The target was an RNase III domain-containing protein from leotiomyceta.

Target sequence: MPSLYSPKDEALRFIQVLTGYAPNNPSLIWEALQVAGNGNTPGNKDGNKDLALVGDAILSLHVIIEGRQRHQCRERINKVESSLGANSSLARKGFKLGLESYIQGNQSQRGEISDRTMATTVEAIIGAIFVDSGCDYSVLPDVMARLGLGWPQ

Starting nanobody, numbered sequentially along the chain: QVQLQESGGGLVQPGGSLRLSCAASGFTFSDYDMYWVRQAPEKGLEWVSTIDSDDGATYYKDSVKGRFTVSRDNAKNTLYLQMNSLKPEDAAQYYCARLSFDPENLLYRGQGTQVTVSS

Modelled complex:
């Protein structure tokens, strides 16, 4: 029976169940879980930070589009975008989702994932899904809502 | 041990309404985000709705937005799903769920309650 118990396989399965998204290239999802400088990805010293830039932009776009669809004024859209994108907000969601156990860090002596690292990882997962989908925005609204990201109702 | 028990399902016509309930025990209910998920025959488990444990914010699958409302009563350890304007594609076994954080079984869920929508 093939094993699905490697740390990488467990993490990928967890992210797929959590987001409902089946990746075409699982290595992108794995990259999203890599803290910069952890040594796991030769040639990628920045870890998941590039994917997090993509995810940050996509989160902002999603909030703006949803706000517009809900006929919200620009001031309200900006407030929601700032609140949702704050490191403390993203980190709270990531910790509640259990992501801490799957983040690949350098922290053998520290033990805890910082808010900034968690927030970056949440953004990187979104970014990885967007890139993996071929930049297909249509896969993201349900993923974002499932993660508790975006306009609450 | 975590226990979840769903109820309130049934047979309704298209456009009808149902209210599902979920009794929770074996954990501090108010500390956890709660989820509704559903499964139609020969399909995988589909996320429907989330309610946040801290601020009560709600999130919905796009296809149910405006028709379904999730709520919770922390004093009664009970999760609810109000389903209005039901469509045939909503027919499924509905489960309330909590994350287990176990890679082998990521959700605690109950036995489910059947929702059938037919003319």
């Amino acid at each position: 029976m093939p094993s699905l118990y490697s740390p990488k396989d467990e993490a990928l399965r967890f992210i797929q169940v959590l987001t409902g998204y089946a990746p075409n290239n699982p290595s992108l999802i794995w990259e999203a879980l890599q803290v910069a400088g952890n040594g796991n990805t030769p040639g990628n010293k920045d870890g998941n930070k590039d994917l997090a830039l993509v995810g940050d932009a996509i989160l902002s776009l999603h909030v703006i589009i949803e706000g517009r669809q809900r006929h919200q004024c620009r001031e309200r859209i900006n407030k929601v975008e700032s609140s949702l994108g704050a490191n403390s907000s993203l980190a709270r969601k990531g910790f509640k989702l259990g992501l801490e156990s799957y983040i690949q860090g350098n922290q053998s002596q520290r033990g805890e994932i910082s808010d900034r690292t968690m927030a970056t990882t949440v953004e990187a997962i979104i970014g990885a899904i967007f890139v993996d989908s071929g930049c297909d925005y249509s896969v993201l609204p349900d993923v974002m809502a499932r993660l508790g990201l975006g306009w609450p109702q | 041990q975590v226990q979840l028990q769903e109820s309130g399902g049934g047979l309704v016509q298209p456009g009808g309404s149902l209210r599902l309930s979920c009794a929770a025990s074996g954990f501090t209910f108010s500390d956890y985000d709660m989820y509704w998920v559903r499964q139609a025959p020969e399909k995988g488990l589909e996320w429907v709705s989330t309610i946040d444990s801290d601020d009560g914010a709600t999130y919905y699958k796009d296809s149910v937005k405006g028709r379904f409302t999730v709520s919770r009563d922390n004093a009664k350890n009970t999760l609810y799903l109000q389903m209005n304007s039901l469509k045939p594609e909503d027919a499924a076994q509905y489960y309330c769920a909590r994350l287990s954080f176990d890679p082998e079984n990521l959700l605690y869920r109950g036995q489910g309650t059947q929702v059938t929508v037919s003319s």

All structures and binding outcomes here were computed, and none was measured experimentally.

## Candidate 1: Y32A/L99F

The binder's Y32, in CDR1, had no steady target contact, while L99, in CDR3, rested against target L97. Y32A/L99F was expected to weaken the complex greatly, so the starting design remained the running best. No reliable binding pose emerged, and this pair alone could not show which edit was responsible.

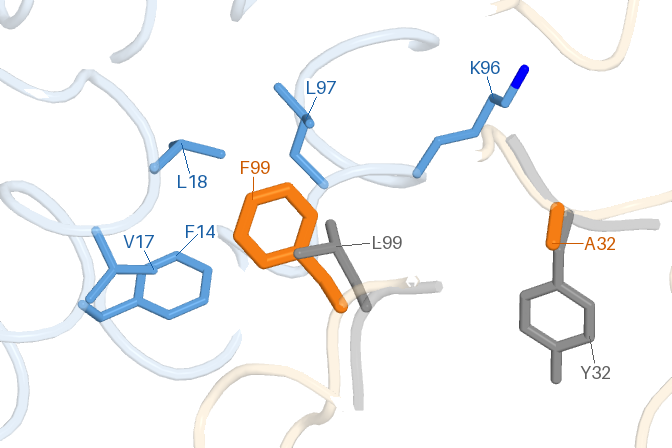
Y32A/L99F near target F14, V17, L18, K96 and L97, with old side chains gray, new ones orange and target residues blue. The close-ups each come from a single predicted structure, whose polar contacts are dashed; the description keeps to bonds found in a majority of the models.

## Candidate 2: G56P

G56, in CDR2, made no consistent contact with the target. For the G56P variant, predicted affinity declined. Proline found no partner either, so contacts did not explain the loss, although its ring may have restricted the loop's shape.

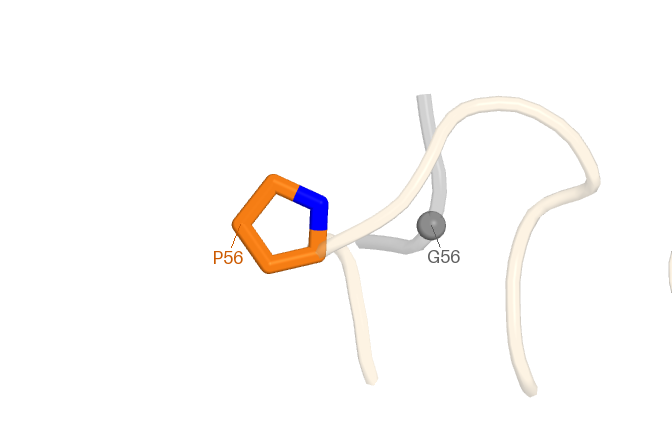
G56P, with no target residue close enough to draw.

## Candidate 3: L99F

This edit enlarged the CDR3 leucine lying against target L97, leaving binder Y32 intact. Modeled affinity diminished sharply versus the running best. The binder could not be placed confidently, making L99F sufficient for a loss like that of candidate 1. The site probably lacked room for an aromatic ring.

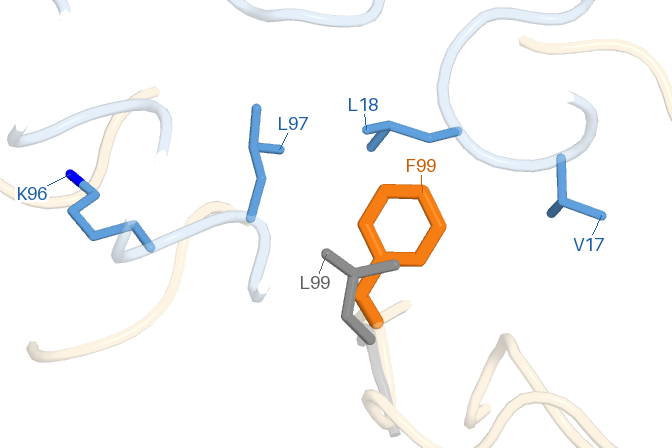
L99F beside target V17, L18, K96 and L97.

## Candidate 4: P103V

P103, in CDR3, touched target E10 and hydrogen-bonded through its backbone to target R13. The variant's predicted engagement remained about steady, and the edit was not kept. Valine still met E10 but lacked the hydrogen bond, suggesting that this bond was dispensable.

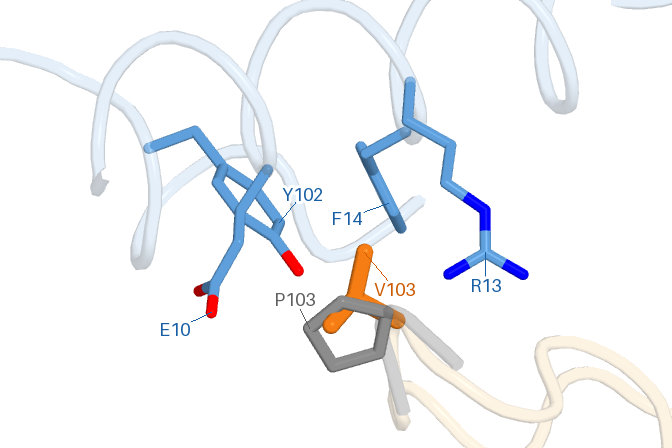
P103V with target E10, R13, F14 and Y102.

## Candidate 5: T50D

T50, in CDR2, only grazed target R146. Set against the running best, T50D was a much weaker predicted binder. It had no dependable pose despite the nearby arginine, perhaps because partly burying a carboxylate cost more than any charge pairing returned.

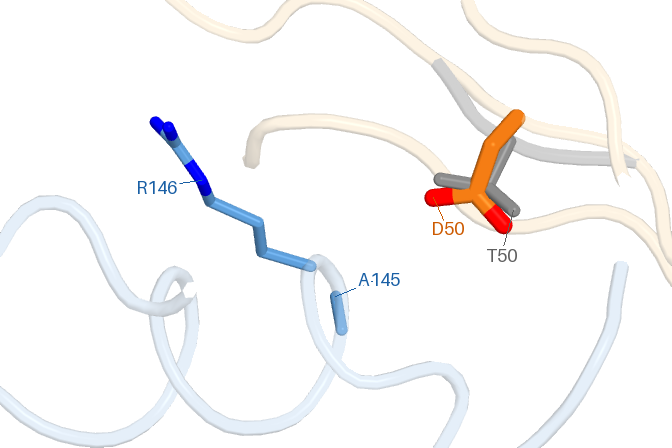
T50D overlaid on the earlier design's pose, near target A145 and R146.

## Candidate 6: D55Y/P103L

D55, in CDR2, formed a salt bridge with target R92, and P103 contacted target E10 and R13. With both replaced, computed binding went down steeply. The new contacts were uncertain. Losing the salt bridge was a plausible cause, but neither edit was tested alone.

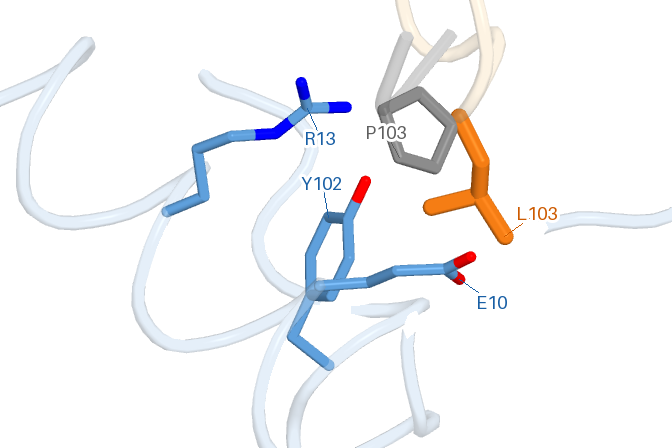
P103L near target E10, R13 and Y102.

## Candidate 7: L106R

L106, in CDR3, sat against F14 and V17 on a target helix. L106R was expected to weaken the complex severely. No convincing pose was found, probably because a charged side chain suited this hydrophobic patch poorly, especially with target R13 nearby.

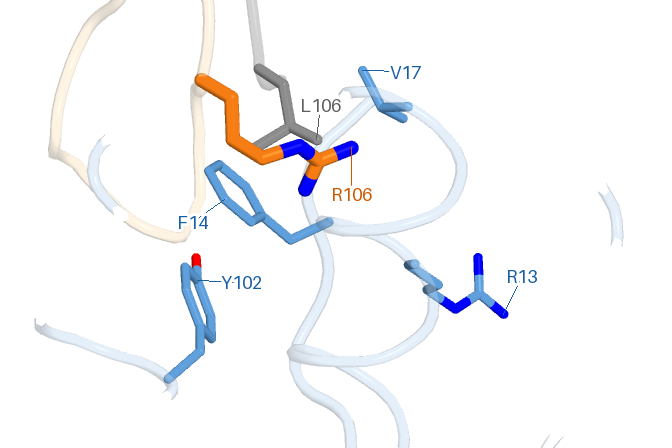
L106R with target R13, F14, V17 and Y102.

## Candidate 8: D52E/L106N

D52, in CDR2, made salt bridges with target R92, K93 and K96, while L106 covered target F14 and V17. For this variant, predicted affinity declined sharply, and the pose was unresolved. The longer acid may have misaligned the salt bridges, or polar asparagine may have mismatched the hydrophobic patch.

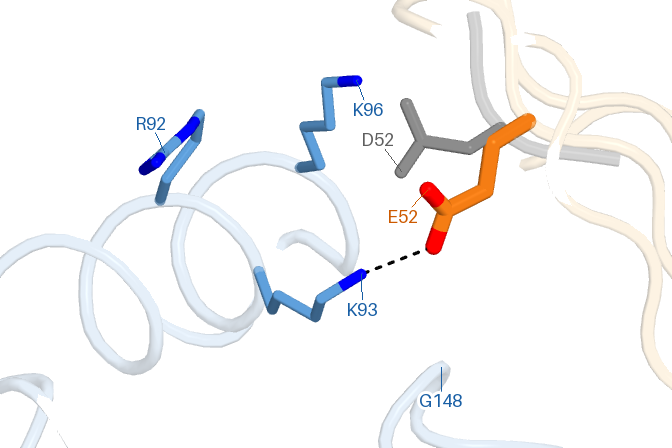
D52E among target R92, K93, K96 and G148.

## Candidate 9: D52W

Tryptophan replaced the aspartate paired with target R92, K93 and K96. Modeled affinity diminished versus the running best. The ring lay against target K93, K96, L97 and G148, but the salt bridges were gone, as was one between binder D54 and target K96. The added packing apparently could not make up for them.

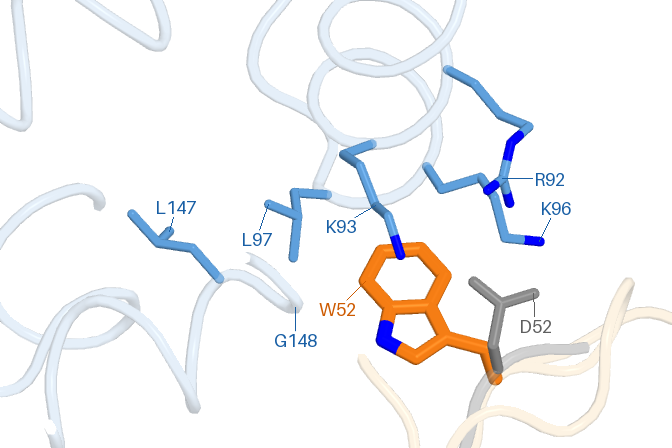
D52W with target R92, K93, K96, L97 and G148.

## Candidate 10: T58L/E104D

T58, in CDR2, shared a backbone-to-backbone hydrogen bond with target Q153, and E104, in CDR3, touched target Y5. Predicted engagement remained about steady, and neither edit was carried forward. L58 simply leaned on Q153, while D104 gained a hydrogen bond to target S3 and a salt bridge with target R13 but approached the like-charged target E10. Gains and losses may have canceled.

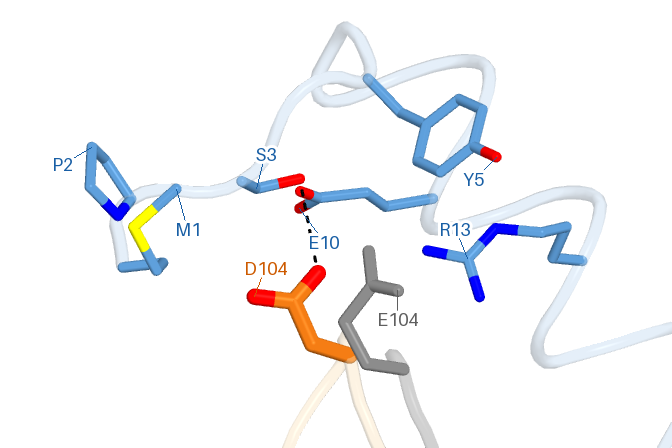
E104D near target S3, Y5, E10 and R13.

## Candidate 11: D54Q

D54, in CDR2, formed salt bridges with target R92 and K96. Set against the running best, D54Q was a weaker predicted binder. Its placement was uncertain, but removing a negative charge probably reduced attraction to this basic patch.

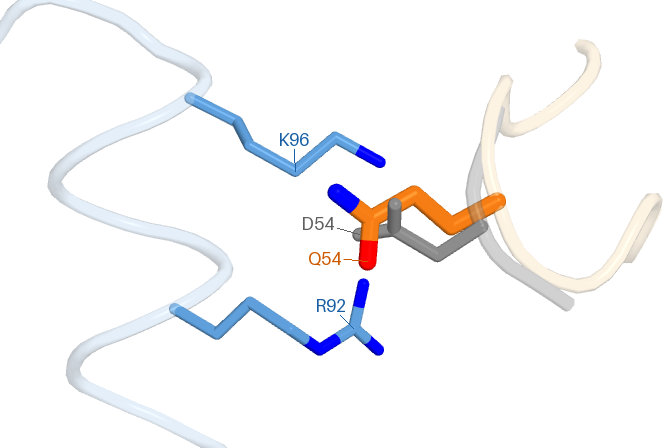
D54Q beside target R92 and K96.

## Candidate 12: S53D/A57Y

In CDR2, S53 hydrogen-bonded to target K96 and A57 rested on target P152. With these edits, computed binding went far down, leaving no trustworthy pose. Tyrosine may have been too bulky, or another aspartate may have strained an already acidic loop.

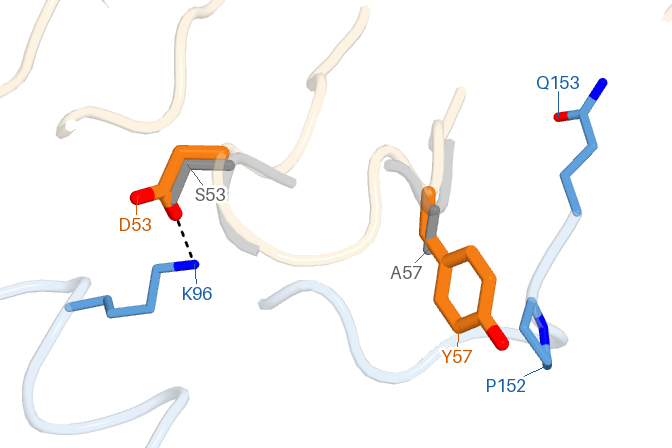
S53D/A57Y with target K96, P152 and Q153.

## Candidate 13: D33L

D33, in CDR1, formed a salt bridge with target K96. D33L was expected to strengthen the complex greatly, and this candidate became the running best.

Leucine traded the salt bridge for contact with target L97. Elsewhere, binder W47 reached target D142, binder T50 hydrogen-bonded to the backbone of target R146, and binder L106 met target R13. Binder D62 lost its backbone hydrogen bond to D142, and a like-charge approach between binder K65 and target R70 disappeared. A nonpolar side chain probably suited the surface around L97 better and let the binder settle more closely.

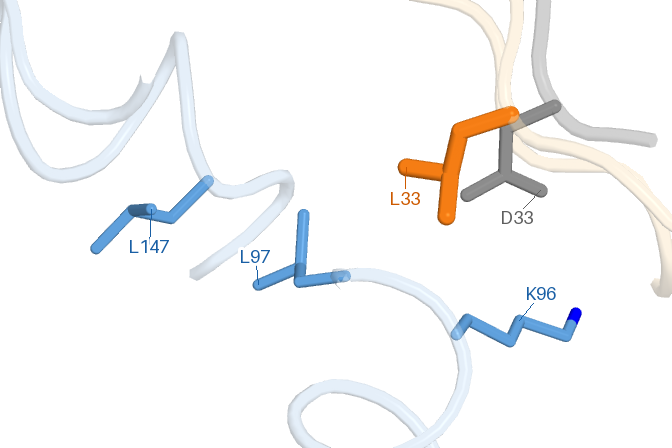
D33L beside target K96, L97 and L147.

## Candidate 14: A57G/L106I

In the design now carrying D33L, A57 touched target P152, and L106 lay against target R13, F14 and V17. For the A57G/L106I variant, predicted affinity improved, and both edits joined the running best.

I106 kept the same partners, while G57 only brushed target Q153. Binder Y59 shifted its contact from target P152 to G150. Binder T58 lost its backbone hydrogen bond with Q153, and binder Y60 lost contact with that residue too. Glycine may have relaxed CDR2, or isoleucine may have fitted the helix better, but their effects were not separated.

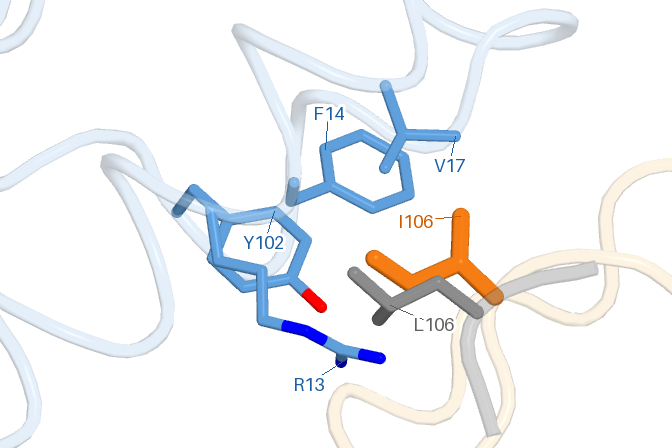
L106I with target R13, F14, V17 and Y102.

## Candidate 15: Y35I/G56T

Y35, in CDR1, lightly touched target L18, L97 and R146, and G56 skimmed target P152 and Q153. Predicted engagement faded markedly, and no clear pose remained. Such faint original contacts explained little. Y35 may have supported the binding surface, or position 56 may have needed glycine's flexibility, consistent with G56P.

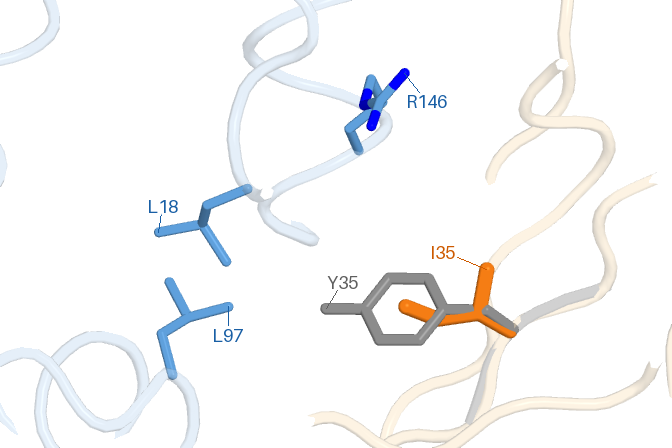
Y35I overlaid on the earlier design's pose, near target L18, L97 and R146.

## Candidate 16: S53F/P103M

S53 hydrogen-bonded to target K96, and P103 contacted target E10 and R13. Set against the running best, this variant was a far weaker predicted binder.

F53 pressed against target R92 and K96, while M103 kept proline's contacts and added target Y102. Binder D52 lost its salt bridges to R92 and K96, and the hydrogen bond to target R146's backbone passed from binder T50 to Y35. Phenylalanine may have disrupted the charge network, though it was not tested alone.

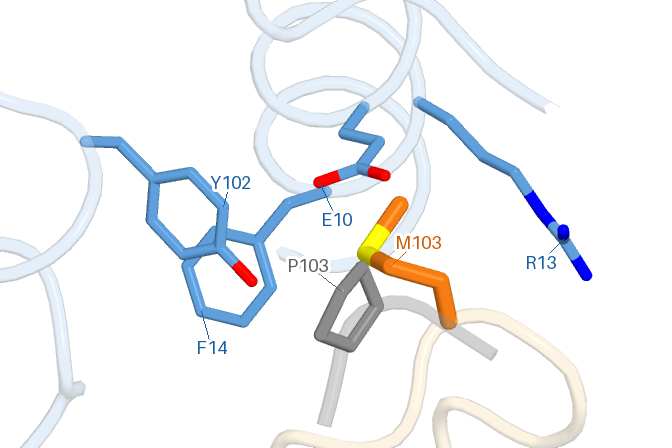
P103M near target E10, R13, F14 and Y102.

## Candidate 17: Y35P/F101P

Y35 made glancing contact with target L18, L97 and R146, while F101, in CDR3, covered target L97 and G98. With both prolines, computed binding went down heavily, and the running best stood.

P35 had no steady partner, and P101 made only a backbone hydrogen bond to target Y102. Binder S30, Y60 and L99 gained contacts, but binder W47, T50 and Y59 lost those acquired in candidates 13 and 14. Lost aromatic packing, a distorted backbone or both could have been responsible.

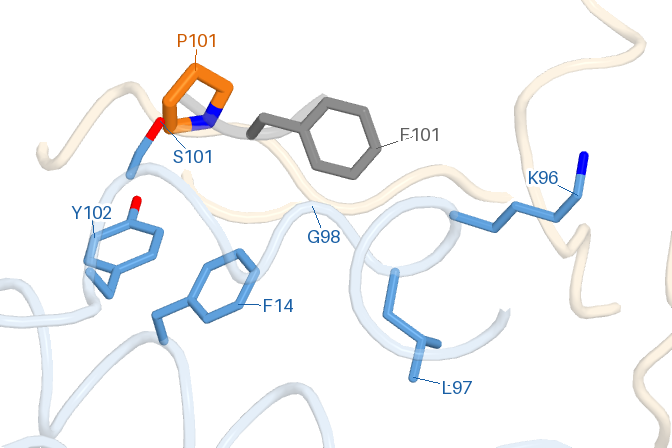
F101P with target F14, L97, G98 and Y102.

## The resulting design

The best design overall was candidate 14, which carried D33L/A57G/L106I. Its interface was modeled confidently, and its predicted binding was far better than that of the starting nanobody.

Final sequence: QVQLQESGGGLVQPGGSLRLSCAASGFTFSDYLMYWVRQAPEKGLEWVSTIDSDDGGTYYKDSVKGRFTVSRDNAKNTLYLQMNSLKPEDAAQYYCARLSFDPENILYRGQGTQVTVSS

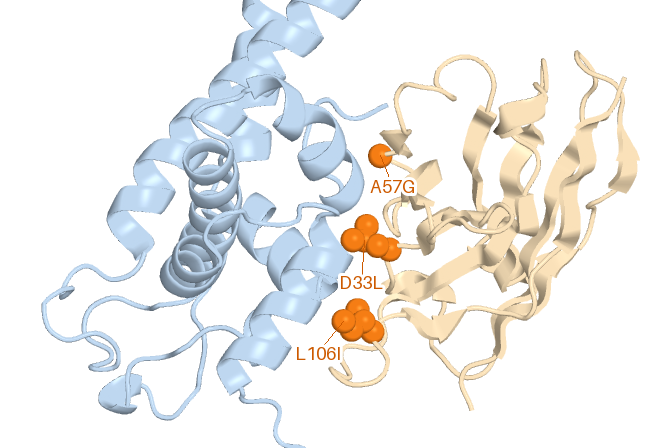
The whole final complex, with the target pale blue, the binder pale orange and D33L/A57G/L106I as orange spheres.

## What the predictions favored

The predictions favored hydrophobic side chains around target L97, supplied by binder L33, L99 and F101. Leucine at 33 gave the only gain traceable to a single edit. Binder position 106 suited an aliphatic residue, leucine or isoleucine, against target F14 and V17.

At the target's basic patch of R92, K93 and K96, the models favored a short acid at binder position 52 beside a small hydrogen-bonding serine at 53. Aspartate was also preferred to glutamine at 54, although the salt bridges of D54 and D55 were absent from the final model. Binder W47, T50 and Y59 held the target's stretch from D142 to G150 through aromatic packing and hydrogen bonds to its backbone. Glycines occupied binder positions 56 and 57, and P103V and T58L/E104D were tolerated without benefit.

Single edits argued against phenylalanine at binder position 99, aspartate at 50, arginine at 106, tryptophan at 52 and proline at 56. Replacing binder Y35, S53, D55 or F101 was also disfavored, though that evidence came only from paired edits.